Side-chain edits to a minibinder against a bacterial DUF7832 protein

The target is a bacterial DUF7832 domain-containing protein: MKYDDASWHFGGDFPRELPSEAGATHIAMFVAWAALNGLAGEMHTGDFPAELESLRSRRLTPRQWFLDVCDGKFTDDDLSDDGNLFAASYYDAPDGDPVSYIADYSYAFPDGESLYSVADGWETYATIQPILDRRHKEWLLAR

The starting design is a 66-residue minibinder: RELSHRKRFLQRYGLRDDDDDPDDSTADSPRARAHAQRVQMQDMINRTLRRLLGGEGFAALYEALQ

A model of the two together, with the target as the first chain:
Amino acid sequence: MKYDDASWHFGGDFPRELPSEAGATHIAMFVAWAALNGLAGEMHTGDFPAELESLRSRRLTPRQWFLDVCDGKFTDDDLSDDGNLFAASYYDAPDGDPVSYIADYSYAFPDGESLYSVADGWETYATIQPILDRRHKEWLLAR
Amino acid sequence: RELSHRKRFLQRYGLRDDDDDPDDSTADSPRARAHAQRVQMQDMINRTLRRLLGGEGFAALYEALQ
Repeated sequence: MKYDDASWHFGGDFPRELPSEAGATHIAMFVAWAALNGLAGEMHTGDFPAELESLRSRRLTPRQWFLDVCDGKFTDDDLSDDGNLFAASYYDAPDGDPVSYIADYSYAFPDGESLYSVADGWETYATIQPILDRRHKEWLLAR
Repeated sequence: RELSHRKRFLQRYGLRDDDDDPDDSTADSPRARAHAQRVQMQDMINRTLRRLLGGEGFAALYEALQ
């Protein structure tokens, strides 16, 4: 199952002044958070642990890691079984659910003209991380 | 030819590549367009509400919807 793809955002109504990598930033923050918080799939823990360590040590930014290792594609291979259950409810939330990753990301970064203008970096990660931590905890309690 | 990390993982374990589904793999597919439009619409709505309500008003609305 594919949850998102950086290429899906580029073109059409995508801001003309932004590079195509800007479509990956919001995806990368979620996948990096999941990988660093016990929800990484065997692809990352078993096959590409050195790359996961480069992410953990901050030698790579979340978007660099996501583009390099995940090829800009967020799929169920990226996550553990529990990670996929969480992502299915929160990242891929049902239409009309006021609680979703995209709603939280858009709320957390109100500056600029679109969510695609958010910069890649560990400062961006630090902003979204406490929201992701809280949503994951809420999800665990409500299971 | 050099395979990406993701492609090497899928090949190693004989796993289906969801990216090979033409309905999911291109920016012009109905699913890709619907997903991108939903993301962009959600963001536009949030930014518009923030402009109309101000930062504190928007934060209060966001908390009420949680």

The binder's first helix lies against target Met43, Asp47 and Phe48, and the following loop passes the target's N-terminus. The second helix runs from target Trp8 across target Ile102 and Ala103 to target Ser106 and Leu115. The third meets target Asp104 and Tyr107. All structures and binding effects here are model predictions, and experiments might show otherwise.

Each variant is made from, and compared with, the best design so far, called the incumbent. Target residues are labelled as such; all others belong to the binder.

The predicted affinity conferred by Asp24Asn with Arg31Ile exceeds that of the starting design. Loop residue 24 keeps its backbone hydrogen bonds to target Lys2 and Trp8 while shedding a negative charge, which may suit this acidic target. In the second helix, residue 31 trades a hydrogen bond to the backbone of target Lys2 for packing against target Trp8. Asn46 and Tyr62 also gain hydrogen bonds to the target backbone. Neither edit can be credited alone, and both are carried forward.

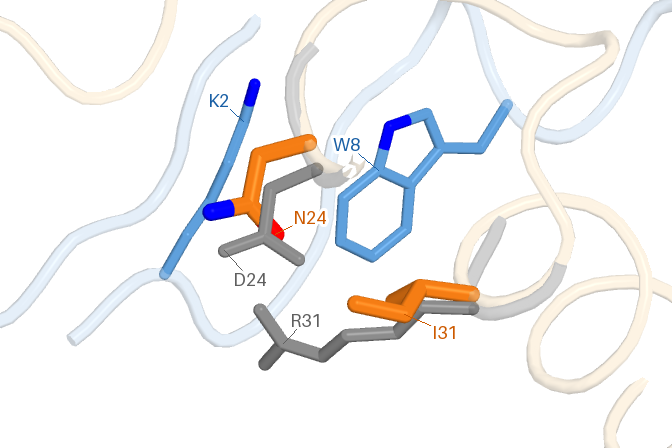
Asp24Asn and Arg31Ile beside target Lys2 and Trp8, with old side chains gray, new ones orange and target residues blue. Only one of the repeated predictions is pictured each time, with dashes for its possible hydrogen bonds; the discussion ignores those that don't recur across predictions.

Versus the incumbent, the variant with Leu10Phe and Asp43Glu is predicted to be much the weaker binder. Phe10, in the first helix, rests on target Asp77, which leucine only grazed. In the second helix, Asp43 hydrogen-bonds to target Ser106 and the backbone of target Leu115. The longer glutamate keeps the backbone bond but switches from target Ser106 to target Ser114, suggesting a poorer fit, although Phe10 may share the blame.

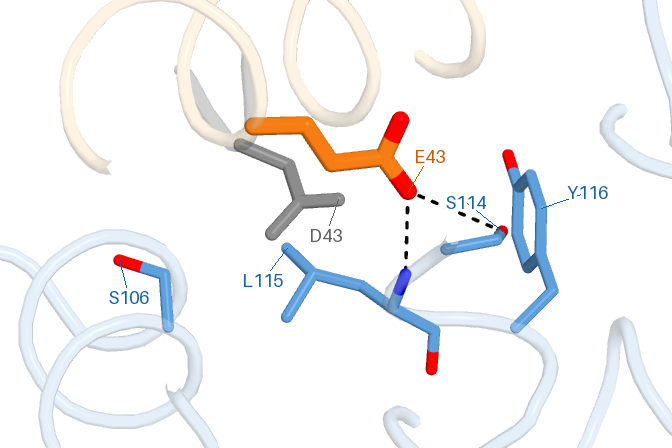
Asp43Glu with target Ser106, Ser114, Leu115 and Tyr116.

The computed effect of Phe9Tyr on binding is neutral. Either ring, projecting from the first helix, sits among target Met43, Asp47, Phe48 and Asp77. The added hydroxyl finds no hydrogen-bond partner on the target, so the shared aromatic ring probably does the work. The incumbent stays.

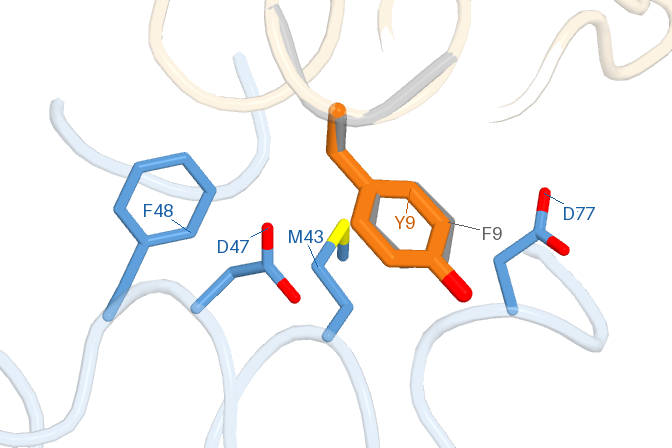
Phe9Tyr among target Met43, Asp47, Phe48 and Asp77.

After Phe58Val, the binder is expected to bind more loosely. This third-helix position still touches target Tyr107, but Tyr62 loses its hydrogen bonds to the backbone of target Ala103 and Asp104. Valine offers less surface than a phenyl ring and is less suited to helices, either of which could unsettle this region. Phe58 is retained.

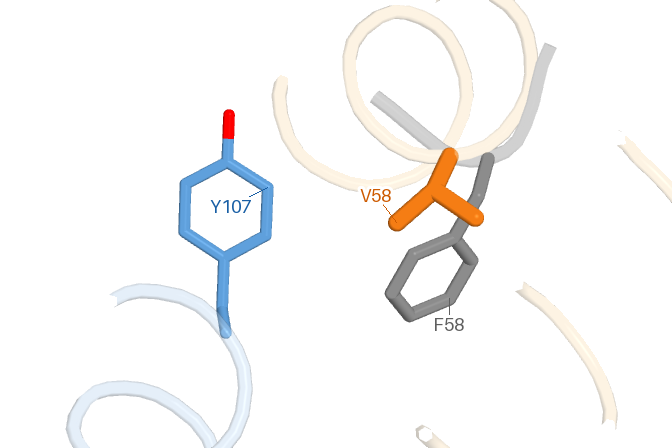
Phe58Val against target Tyr107.

With Asp19Gln, Gln40Leu and Tyr62Lys, modelled binding falls far short of the incumbent's. Loop residue 19 gives up salt bridges to target Lys2 and Lys73. Leu40, in the second helix, contacts target Asp13 and Tyr116 but cannot keep glutamine's hydrogen bond to the latter. Lys62 replaces tyrosine's hydrogen bonds to target Ala103 and Asp104 with a salt bridge to that aspartate, while bringing positive charge near target Arg135. Any of these could contribute, and none of the edits is kept.

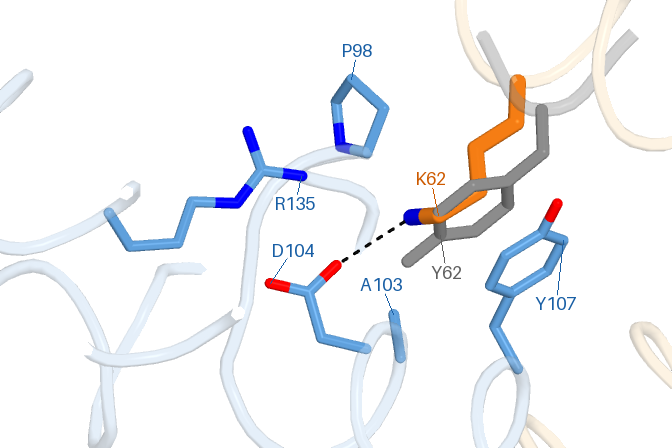
Tyr62Lys with target Ala103, Asp104, Tyr107 and Arg135.

Consider His5Asn, Asp18Pro and Ala27Pro, which together leave predicted binding about the same. In the first helix, Asn5 preserves histidine's hydrogen bond to target Glu51 but loses the one to the backbone of target Asp68. In the loop, Pro18 settles against target Met1, which aspartate hardly reached, while residue 27 remains at the fringe of target Ser7 and Trp8. The edits may each be harmless, or their effects may cancel. The incumbent stands.

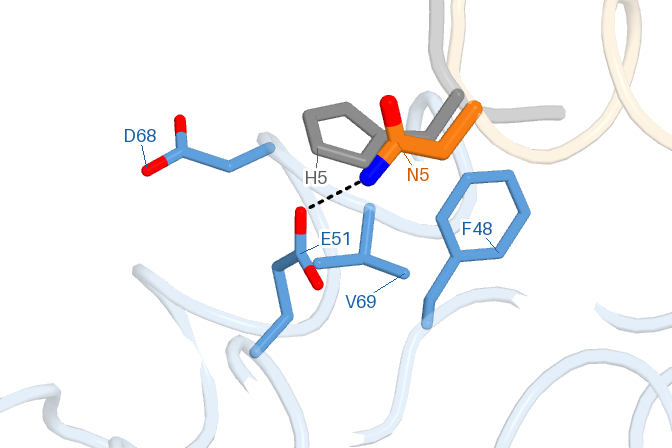
His5Asn near target Phe48, Glu51, Asp68 and Val69.

The predicted affinity conferred by Gln66Trp trails that of the incumbent by a wide margin. The C-terminal glutamine hydrogen-bonds to target Arg135, whereas tryptophan lies across target Ile131, Arg134 and Arg135 without that bond. A bulky ring seems a poor exchange for a polar contact on this charged patch, even though it touches more of the target. Gln66 stays.

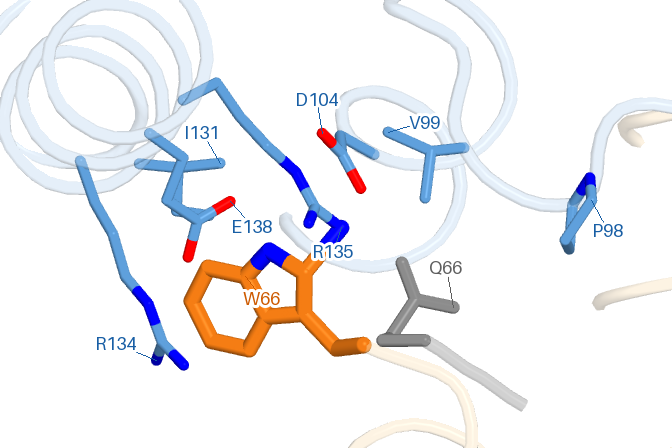
Gln66Trp beside target Ile131, Arg134 and Arg135.

Versus the incumbent, the variant combining Phe9Tyr, Ile31Arg and Gln42Ile is predicted to be the stronger binder. Tyr9 keeps phenylalanine's neighbours, and the restored Arg31 regains its hydrogen bond to the backbone of target Lys2 while still touching target Trp8. In the second helix, Ile42 meets target Ile102 and Ala103 as glutamine did, but matches them with a nonpolar side chain. Since Phe9Tyr alone is neutral, the gain plausibly comes from position 31, position 42 or both. All three edits enter the incumbent.

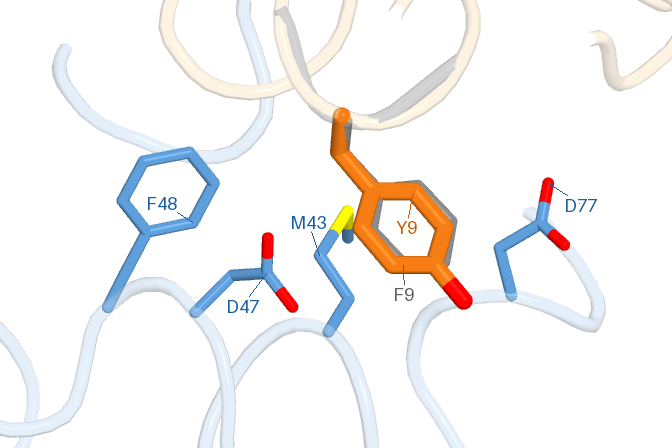
Phe9Tyr with target Met43, Asp47, Phe48 and Asp77 around it.

The modelled effect of Asp18Pro alone is favorable. Aspartate hydrogen-bonds to the backbone of target Met1 but sits near the like charge of target Asp76. Proline removes that charge, nestles against target Met1 and Thr75, and may stiffen the loop. The earlier neutral result with this edit could reflect its companion edits or the different background. Pro18 is carried forward.

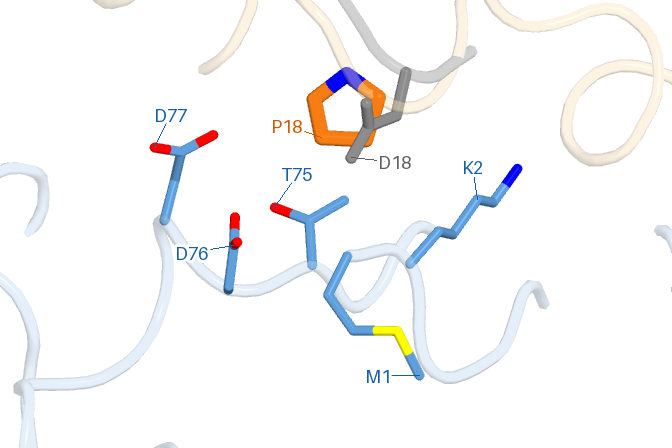
Asp18Pro near target Met1, Thr75 and Asp76.

After Leu10Gly, the binder is expected to hold the target less tightly. Leucine only brushes target Asp77, and glycine makes no lasting contact. Elsewhere, Pro18 leaves target Met1 and Arg6 gains hydrogen bonds, so the contacts give no clear explanation. Glycine's flexibility may destabilize the first helix. Leu10 remains.

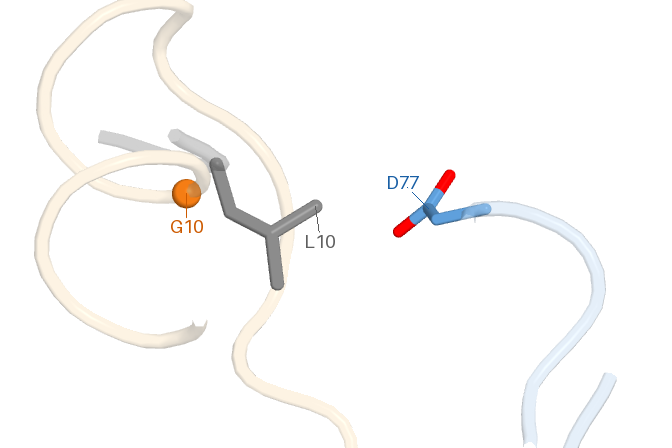
Leu10Gly beside target Asp77.

With His5Pro and Gln11Glu, computed binding parallels the incumbent's. Pro5 stays against target Phe48 and Val69 but forfeits the hydrogen bonds to target Glu51 and Asp68, suggesting that these are dispensable. Proline is often tolerated near the start of a helix, as it seems to be here. Residue 11, farther along that helix, has no stable target contact in either form. Neither edit is adopted.

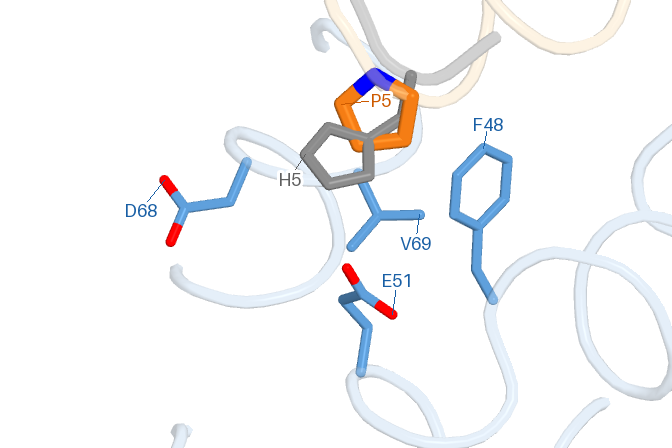
His5Pro with target Phe48, Glu51, Asp68 and Val69.

Consider Arg31Glu with Phe58Pro, a pair predicted to worsen binding greatly. Glu31 loses arginine's hydrogen bond to the backbone of target Lys2 and finds no replacement. Pro58 still touches target Tyr107, but lacks both an aromatic ring and the backbone amide hydrogen used in helical bonding. Asn46 also loses its hydrogen bonds to target Ala103 and Ser106. Charge reversal, helix distortion or both could be responsible, and the pair is dropped.

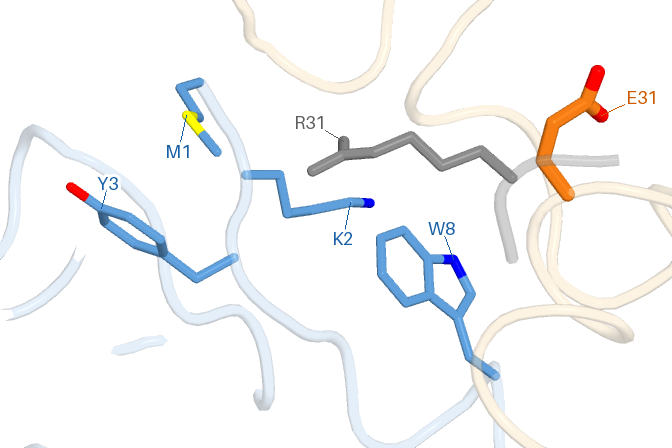
Arg31Glu near target Met1, Lys2, Tyr3 and Trp8.

The modelled affinity conferred by Ile42Tyr with Leu65Phe trails that of the incumbent. Tyr42 covers target Ile102 and Ala103 as isoleucine does, and residue 65, in the third helix, still only skims target Pro98. However, Asp43 loses its hydrogen bond to target Ser106, and Asn46 its bond to the backbone of target Ala103. The larger ring at 42 may displace these neighbours, though its effect is not isolated. A new salt bridge from Arg50 to target Asp111 does not rescue the variant, and the incumbent holds.

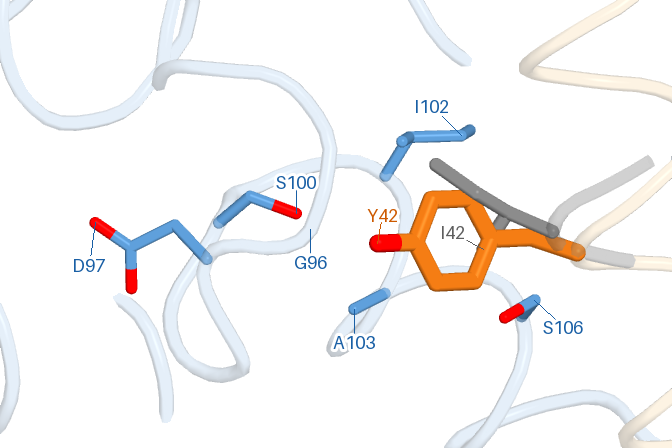
Ile42Tyr beside target Ile102, Ala103 and Ser106.

Versus the incumbent, the variant with Arg31Lys and Asp43Asn is computed to be the weaker binder. Lys31 preserves the hydrogen bond to the backbone of target Lys2 and adds contact with target Trp8. Asn43 merely rests against target Leu115, without aspartate's hydrogen bonds, and Gln40 parts from target Tyr116. The contacts point to a need for the carboxylate at 43, a strong acceptor for hydroxyl and backbone NH groups, although a cost from Lys31 cannot be excluded. Both edits are set aside.

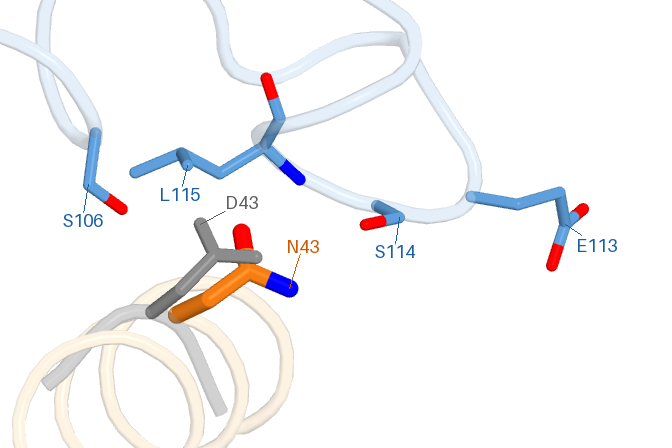
Asp43Asn with target Ser106, Glu113, Ser114 and Leu115.

The predicted effect of Tyr13His on binding is neutral. At this first-helix position, both residues lie against target Asp47 and hydrogen-bond to it. A ring bearing a hydrogen-bond donor appears to serve in either size. The incumbent keeps Tyr13.

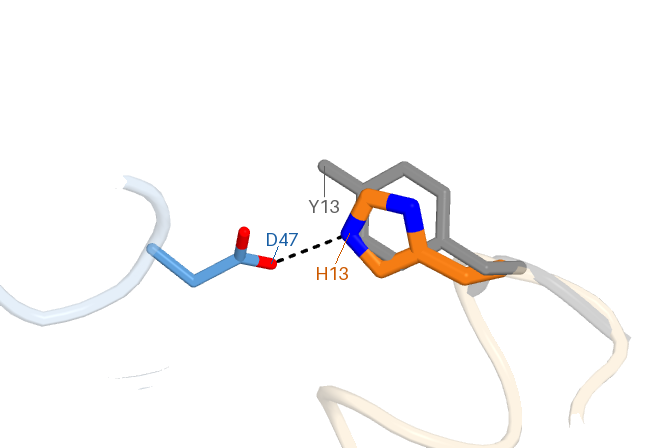
Tyr13His against target Asp47.

After Arg6Ala and Asp43Pro, the binder is expected to bind far more loosely. In the incumbent, Arg6 reaches from the first helix to target Met43, Cys70 and Lys73, while Asp43 bonds to target Ser106 and Leu115. The variant cannot be placed reliably on the target, so its contacts are unknown. Alanine removes most of a long side chain, and a mid-helix proline removes the carboxylate and may kink the backbone, so separate parts of the interface could suffer at once. Neither edit is kept.

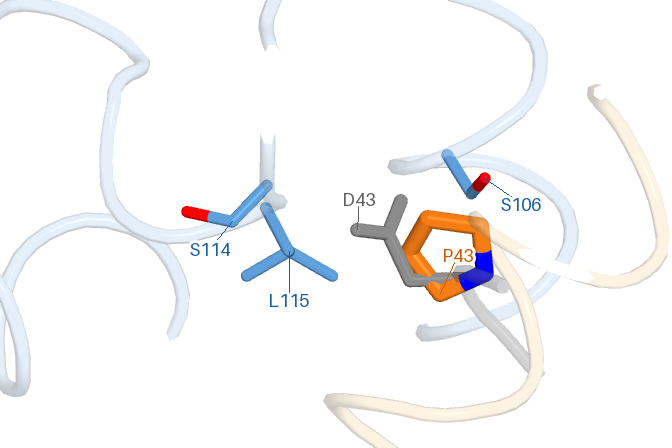
Asp43Pro with target Ser106, Ser114 and Leu115.

With Glu63Val and Gln66Asp, the variant underperforms the incumbent in predicted binding. Residue 63, in the third helix, loses its marginal contact with target Tyr107. Asp66 exchanges glutamine's hydrogen bond for salt bridges to target Arg134 and Arg135, but also approaches the negative charge of target Glu138. That repulsion, or valine's weaker preference for helices, may outweigh the new bridges. The incumbent is unchanged.

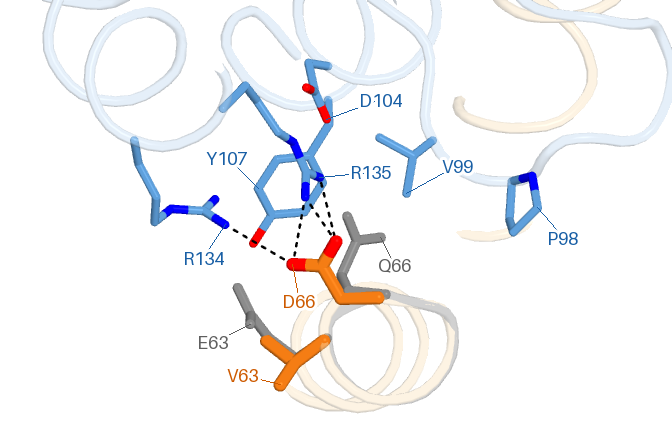
Gln66Asp and Glu63Val near target Tyr107, Arg134 and Arg135.

The best design overall carries Phe9Tyr, Asp18Pro, Asp24Asn and Gln42Ile, with Arg31 as in the start. It ranks far above the starting design in predicted binding, and its interface is modelled with confidence.

Its sequence is: RELSHRKRYLQRYGLRDPDDDPDNSTADSPRARAHAQRVQMIDMINRTLRRLLGGEGFAALYEALQ

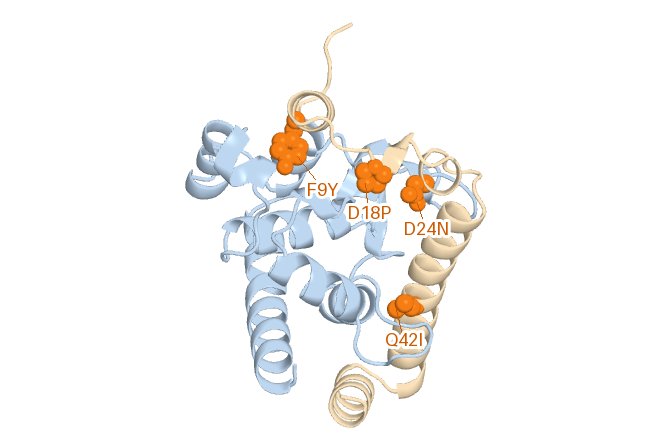
The whole final complex, with the target pale blue, the binder pale orange and the side chains that differ from the start as orange spheres.

For this target, the predictions favor a second helix that combines nonpolar packing with well-placed polar groups. Val39 and Ile42 cover the patch around target Ile102, Arg31 reaches the backbone of target Lys2, and Asn46 and Arg47 bond to the target backbone farther along. Aspartate appears best at 43, facing target Ser106 and Leu115: every variant replacing it fares worse, though each carries another edit too.

On one flank, the predictions favor phenylalanine or tyrosine at 9, a hydrogen-bonding ring at 13, and proline over an acid at 18, near target Asp76. The best design also has a neutral Asn24 and keeps Asp19 paired with target Lys2 and Lys73, while position 5 seems permissive. On the other flank, they favor Phe58 against target Tyr107, Tyr62 bonded to target Asp104, and a modest polar residue such as glutamine at 66.

The predictions argue against glycine at 10, valine at 58 and tryptophan at 66. Less directly, they discourage proline at 43 or 58, an acid at 31 and a large ring at 42. An added contact or salt bridge is no assurance of better predicted binding, especially when existing hydrogen bonds are lost along the way.